Fitting a nanobody to a bacterial Mrr-like domain

The site on this bacterial restriction system protein, which contains an Mrr-like N-terminal domain, mixes hydrophobic helix surfaces with charged side chains and exposed loop backbone. A binder has to cover the greasy parts while finding partners for the polar groups it takes out of water. All structures and binding effects described here were computed, and none were measured.

Target: MAIPDFQSTMLPLLQFAGDGKEHSLRESIDALADHFRLTEAERKELLPSGYQPILDNRVSWARTYLTRAGLLKSTRRGHYAIADLGRQVLAENPDRLSTRFLMQFEAFREFHTTRRDRSASESVATEEKENQSITPEESLESAYERLREELANEILQQVKAMS

Starting nanobody: QVQLQESGGGLVQAGGSLRLSCAAAGRTSSIISMGWFRQAPGKEREFVGTMNWEDGITYYADSVKGRFIISRDNAKNTVYLQMNSLKPEDTAVYYCAALVRLSRSVLQRFYWGQGTQVTVSS

Here is the predicted structure of the unmutated complex.
Amino acid sequence: MAIPDFQSTMLPLLQFAGDGKEHSLRESIDALADHFRLTEAERKELLPSGYQPILDNRVSWARTYLTRAGLLKSTRRGHYAIADLGRQVLAENPDRLSTRFLMQFEAFREFHTTRRDRSASESVATEEKENQSITPEESLESAYERLREELANEILQQVKAMS
Amino acid sequence: QVQLQESGGGLVQAGGSLRLSCAAAGRTSSIISMGWFRQAPGKEREFVGTMNWEDGITYYADSVKGRFIISRDNAKNTVYLQMNSLKPEDTAVYYCAALVRLSRSVLQRFYWGQGTQVTVSS
């Protein structure tokens, strides 16, 4: 099974918290890896930068988004529990949580709008990416690889033109 | 599959008490928690309180803390809601809810009772 995208981790993460207990991020990552039946190789697969595992990054951002939407609450450093609003969302038996779904919550709109304003002044395409299944770190790494590819092509064209 | 059957709703004066019951039947071994939500006319359904089945720990919405008490009878797979010091704003349809583990460690679903009306007159 492939490593789940960022938005695909949000509902399972909220469900994991559904017992009302305090959970750590590491505990949550392990539970979601089991839920998605990831192999050891998939659990350890790193971002292209090498900084952290892809799954860890995606679950960390899911926890952040759910917390900013008010569905989770921080209890102490590195720990969280489900909030009353999160219980109400689970009670609807949703099939999926998405960034678009989270926009119904005022606190999340404020968080999401502030983050967009700082980075999105130039990009209509960024709005479509915000609804897609990648994290900010993944988006940054993709943009870097595209830039490197464009530079390599320019150098090749210059070499050809010298003949 | 879990079926929930509620009882105990009714009309009560402000300051009074009422006790709701909810019995679970079916695949009850997979119940994670049982509890209560309520919906007042024109409002969204809101969380009232729940009891975690494994350890008996309860969680309550702030609006009912200190007034409402959740208890259970493990032998009957039954949860109770004791509502004390009732206020007119507690008037709502009260729904029993069971959170049930489906097949994987995190996959779960809520199952609902039919609802029972609680009316608190001033």
């Amino acid at each position: 099974m492939a490593i789940p995208d960022f938005q695909s981790t949000m509902l399972p993460l909220l469900q994991f918290a559904g017992d009302g207990k305090e959970h750590s991020l590491r505990e949550s990552i392990d539970a979601l890896a089991d839920h998605f039946r990831l192999t050891e190789a998939e659990r350890k697969e790193l971002l292209p930068s090498g900084y952290q595992p892809i799954l860890d990054n995606r679950v960390s951002w899911a926890r952040t988004y759910l917390t900013r939407a008010g569905l989770l609450k921080s209890t102490r450093r590195g720990h969280y529990a489900i909030a009353d609003l999160g219980r109400q969302v689970l009670a609807e038996n949703p099939d999926r949580l998405s960034t678009r779904f989270l926009m119904q919550f005022e606190a999340f709109r404020e968080f999401h709008t502030t983050r967009r304003d700082r980075s999105a002044s130039e990009s209509v395409a960024t709005e479509e990416k915000e609804n897609q299944s990648i994290t900010p770190e993944e988006s940054l790494e993709s943009a870097y690889e595209r830039l490197r590819e464009e530079l390599a092509n320019e150098i090749l064209q210059q070499v050809k033109a010298m003949s | 599959q879990v079926q929930l059957q509620e009882s105990g709703g009714g009309l009560v004066q402000a300051g009074g008490s009422l006790r709701l019951s909810c019995a679970a039947a079916g695949r009850t071994s997979s119940i994670i928690s049982m509890g209560w939500f309520r919906q007042a006319p024109g409002k969204e359904r809101e969380f009232v309180g729940t009891m975690n089945w494994e350890d008996g720990i309860t969680y309550y919405a702030d609006s009912v803390k200190g007034r409402f008490i959740i208890s259970r009878d493990n032998a009957k797979n039954t949860v109770y809601l004791q509502m004390n010091s009732l206020k007119p704003e507690d008037t709502a349809v009260y729904y029993c809810a069971a959170l049930v583990r489906l097949s994987r460690s995190v996959l779960q679903r809520f199952y609902w009772g039919q609802g029972t009306q609680v009316t608190v007159s001033s």

Residues are numbered sequentially along each chain, without an antibody numbering scheme. At the start, the binder's framework residues F37, F47 and W112 covered the target helix running from D84 to A91. CDR2 met the target loop around K21, while CDR3 reached the target's Q15, H35 and N93. Each design was built from the best so far, called the reference, and compared with it.

Introducing E54Y in CDR2 brought a large decline in predicted binding. The glutamate had formed a salt bridge with the target's K21, whereas tyrosine found no lasting partner. A neutral ring was probably a poor substitute for a negative charge beside that lysine.

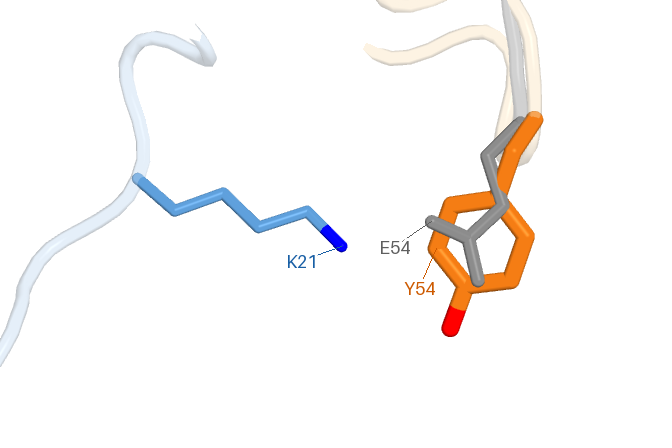
E54Y near target K21, with the old side chain in gray, the new one in orange and target residues in blue. Only one of the repeated predictions is pictured each time, with dashes for its possible hydrogen bonds; the description keeps to bonds found in a majority of the models.

Following D55N+F110W, modelled binding was greatly reduced. In CDR2, neutral N55 only grazed the target's K21, where aspartate had made a salt bridge, and binder Y59 left target R87. In CDR3, W110 kept the contacts with target L90, A91 and N93. The missing charge is a plausible cause, though the replacements were not separated.

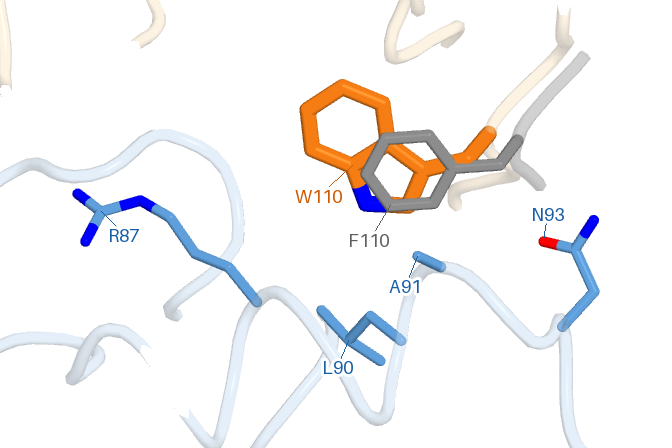
F110W beside target R87, L90, A91 and N93.

Against the reference, I57E+S103G raised predicted affinity, and this design became the new reference. In CDR2, I57 had made no lasting contact, while E57 brushed the target's K21, perhaps adding some electrostatic attraction. Position 103 in CDR3 had no steady partner before or after, so the contacts explain little of the gain.

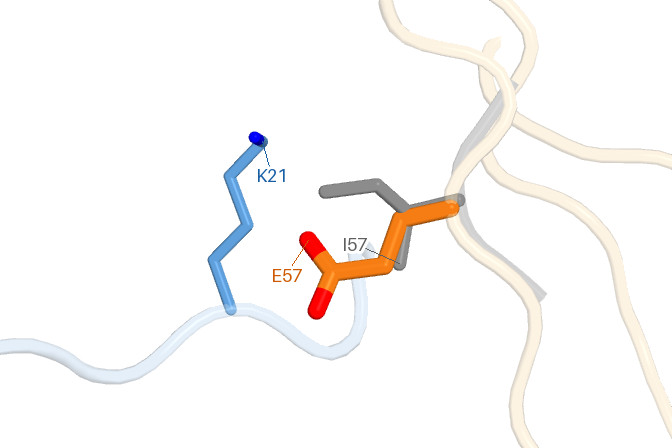
I57E near target K21.

T50R+L107H+R109W made computed binding much weaker. Previously, T50 in CDR2 had skimmed the target's R87, while L107 and R109 in CDR3 rested against target H35 and N93. An arginine near R87 might be repelled, but the variant could not be placed reliably on the target, leaving the cause uncertain.

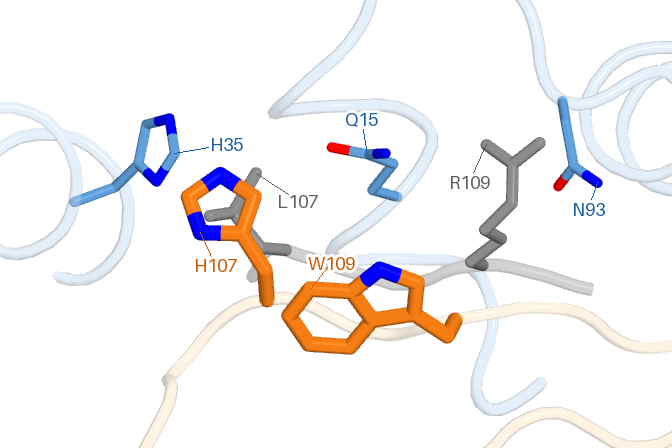
R109W and L107H, laid onto the earlier design's pose, with target Q15, H35 and N93.

Introduced into the reference, Y59L produced a large loss in predicted binding. The CDR2 tyrosine had lain against both G20 and R87 of the target, and leucine hardly reached either. A long, flat ring apparently spanned this gap better than a shorter, branched side chain.

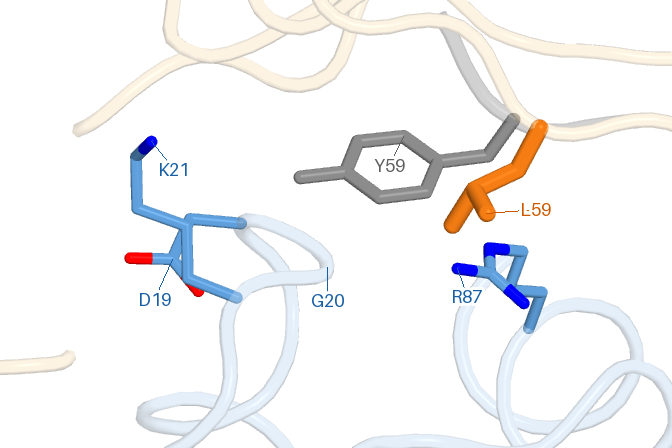
Y59L among target D19, G20, K21 and R87.

For the binder carrying Y59S+R109N+F110M, the modelled association was strongly disfavored. Little S59 lost the target's G20 and scarcely met R87. N109 hydrogen-bonded to target N93, while M110 kept A91 and the backbone bond to N93 but lost L90. Given Y59L, removing the tyrosine was a likely contributor.

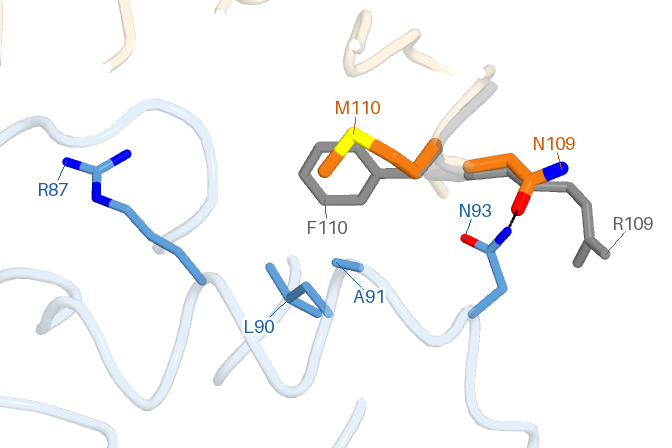
F110M and R109N near target R87, L90, A91 and N93.

With L107P came a decline in predicted binding. Leucine had leaned on the target's H35, whereas proline only brushed Q15. Proline also restricts the backbone and lacks an amide hydrogen, so it may have disturbed the shape of CDR3.

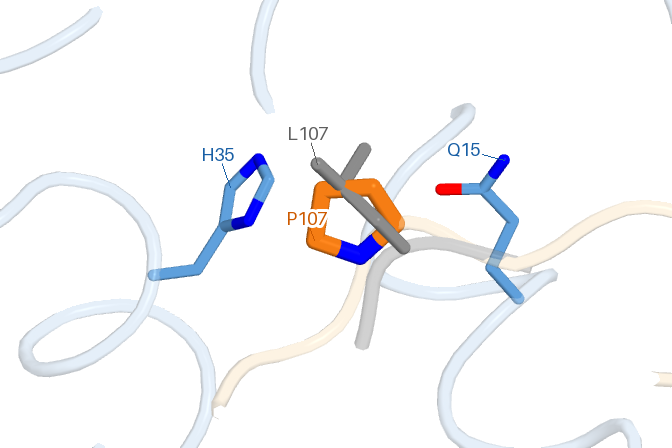
L107P with target Q15 and H35.

After I32R+S105E, computed binding was reduced. In CDR1, I32 had rested on the target's D19, but arginine found no stable contact despite its complementary charge. In CDR3, position 105 exchanged light contact with target A31 and H35 for a glancing approach to D34, a potentially repulsive neighbor for glutamate. Binder L99 and L107 also lost their respective contacts with target G18 and H35.

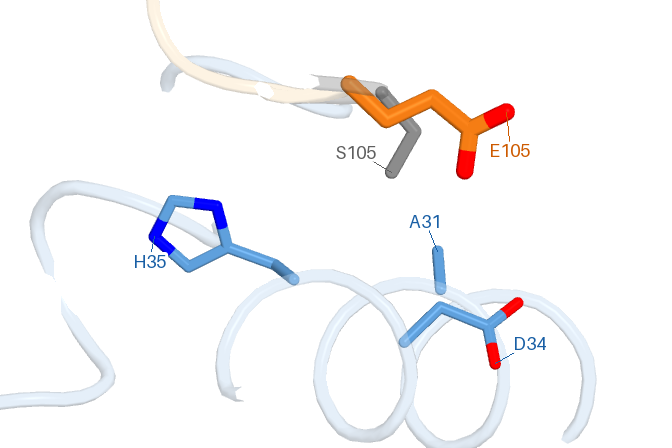
S105E near target A31, D34 and H35.

Relative to the reference, N52D+D55T+F110V lowered expected affinity. In CDR2, D52 lost the asparagine's hydrogen bond to the backbone of target D19, and T55 gave up the K21 salt bridge. The smaller V110 kept target A91 and N93 but no longer covered L90. Binder Y59 traded contact with target G20 for a hydrogen bond to D84. Any of these changes could have contributed.

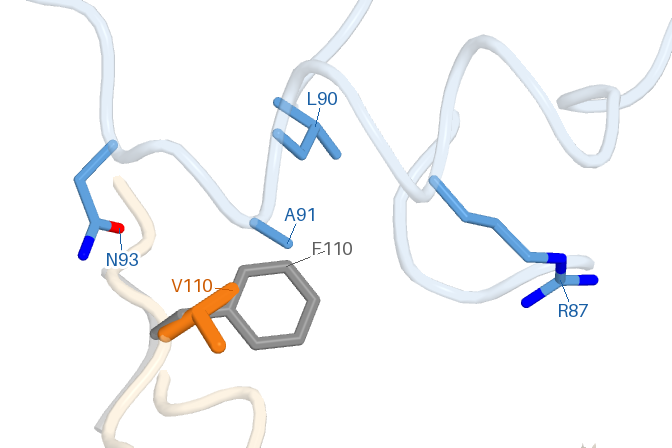
F110V beside target R87, L90, A91 and N93.

D55L+Y59K+R109P made predicted binding far weaker. The design removed the charge facing target K21, replaced the ring between target G20 and R87 with a positive side chain, and put proline where arginine had met target N93. No dependable bound arrangement emerged, so the new contacts are unknown.

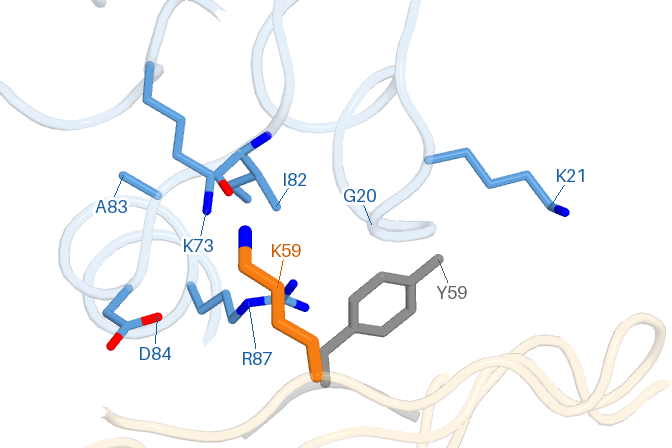
Y59K, laid onto the earlier design's pose, with nearby target residues including G20, K21, D84 and R87.

On its own, D55E produced a loss in modelled binding. The salt bridge to the target's K21 survived, but binder F47 lost its packing against target Q88. Charge alone was evidently not enough, and the extra methylene may have shifted how the nanobody sat.

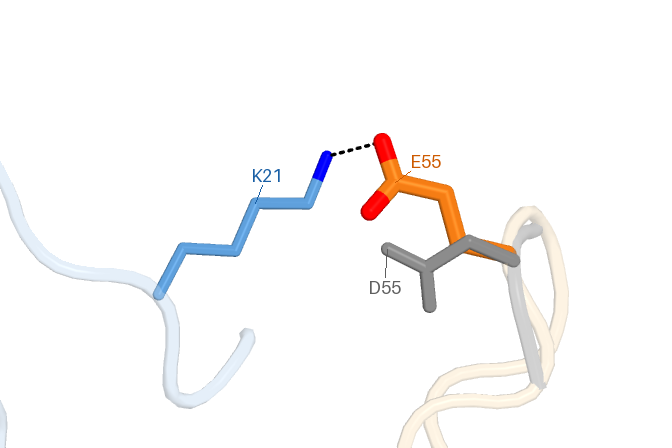
D55E near target K21.

For the binder with S33T, association was predicted to be favored over the reference, and the replacement was carried forward. This CDR1 serine had lacked a steady partner, whereas threonine settled against the target's D19. Its added methyl group probably filled a small gap while preserving the hydroxyl.

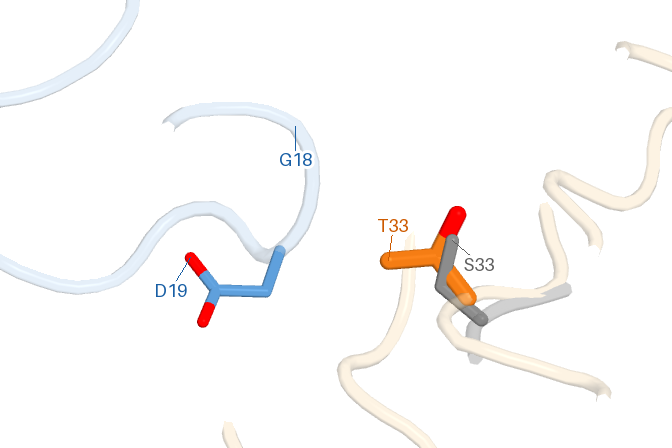
S33T beside target G18 and D19.

Introducing T33D+F110Y led to a decline in computed binding. D33 gave up the target's D19 and formed a salt bridge with R87, while binder Y59 lost both its contact with R87 and its hydrogen bond to the target's G20 backbone. Y110 kept the phenylalanine's contacts. The new ion pair may have come at the expense of the surrounding fit.

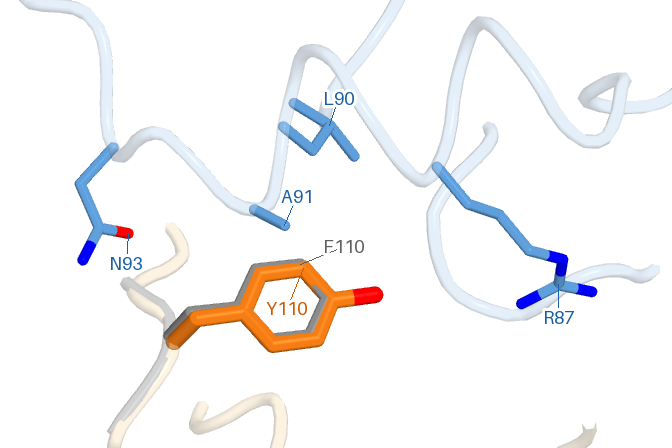
F110Y with target R87, L90, A91 and N93.

Following S105G+Q108T+F110Y, predicted binding was enhanced, making this the reference. G105 surrendered serine's hydrogen bond to the target's H35, but neighboring V106 gained one through its backbone. T108 kept only its backbone bond to target Q15, and Y110 preserved the existing contacts. Binder Y59 and L107 drew away from target R87 and H35, respectively. Glycine may have let CDR3 settle differently, though no single replacement can be credited. The result also pointed to T33D as the likelier problem in the previous design.

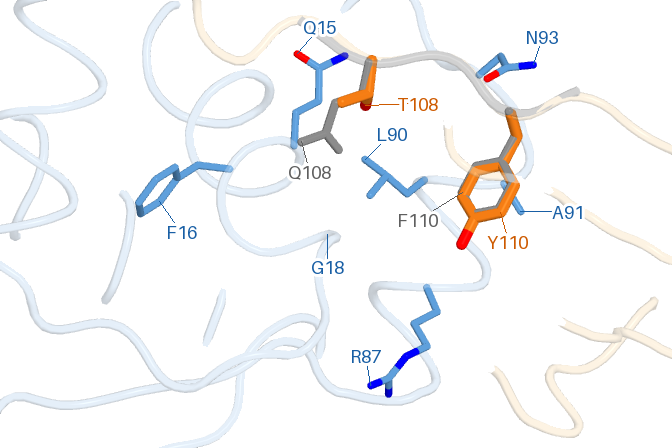
F110Y and Q108T near target Q15, F16, L90, A91 and N93.

R104Y+Y110S kept expected affinity near baseline and was not adopted. In CDR3, Y104 retained the hydrogen bond to the target's D34 backbone, lay against D34 and R37, and removed a positive charge close to R37. S110 lost target L90 but kept A91 and N93, while binder Y59 and L107 regained their target contacts. Gains and losses may have cancelled.

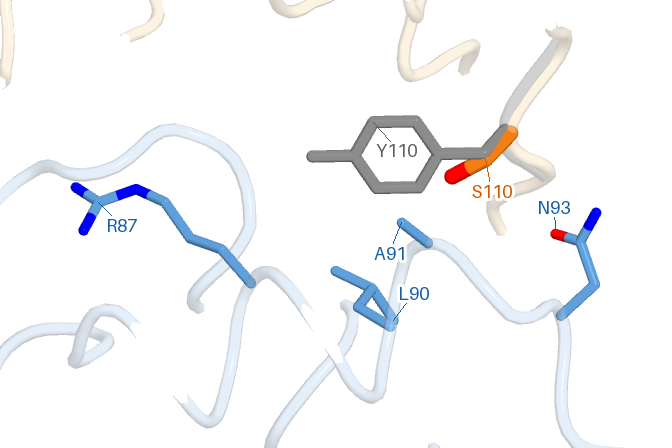
Y110S beside target R87, L90, A91 and N93.

T50A made predicted binding essentially no different, so the reference stayed. Both side chains merely skimmed the target's R87, although binder Y59 regained contact with that arginine. The threonine hydroxyl appeared to contribute little.

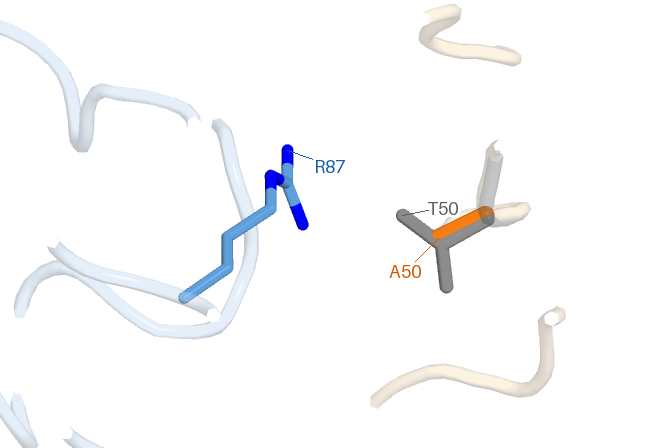
T50A near target R87.

The best design overall carried S33T+I57E+S103G+S105G+Q108T+F110Y. It was predicted to bind much better than the starting nanobody, with a confidently modelled interface.

Final nanobody: QVQLQESGGGLVQAGGSLRLSCAAAGRTSSIITMGWFRQAPGKEREFVGTMNWEDGETYYADSVKGRFIISRDNAKNTVYLQMNSLKPEDTAVYYCAALVRLGRGVLTRYYWGQGTQVTVSS

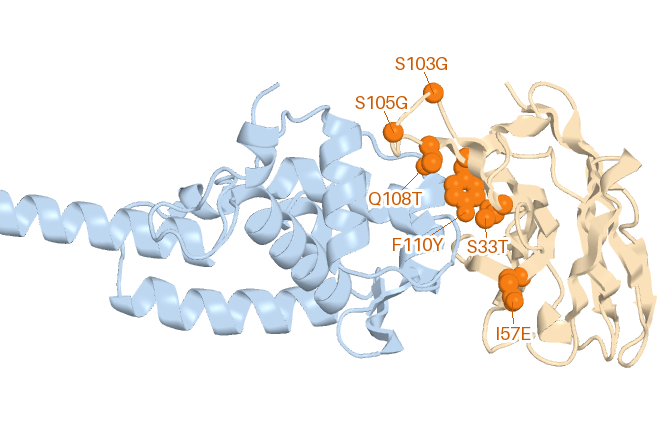
The whole final complex, with the target in pale blue, the binder in pale orange and side chains that differ from the start as orange spheres.

For this target, the predictions favor a binder with aromatic cover over the D84 to A91 helix, supplied by F37, F47 and W112, although these positions were never varied. At the target's D19 and G20, they favor hydrophobic I32, compact T33, a hydrogen-bond donor at 52 and tyrosine at 59. They also favor keeping E54 and the short acidic D55 near target K21, though neither salt bridge persisted in the final model.

In CDR3, much of the modelled grip comes from the backbone, with V106, T108 and Y110 bonding to target H35, Q15 and N93, respectively. The valine also covers a patch formed by target P12, F16, A31 and H35. A ring at 110 reaches target L90, but may not be essential. The predictions argue against proline at 107, a smaller residue at 59, a longer acid at 55, and adding charges on the assumption that a nearby opposite charge will repay them.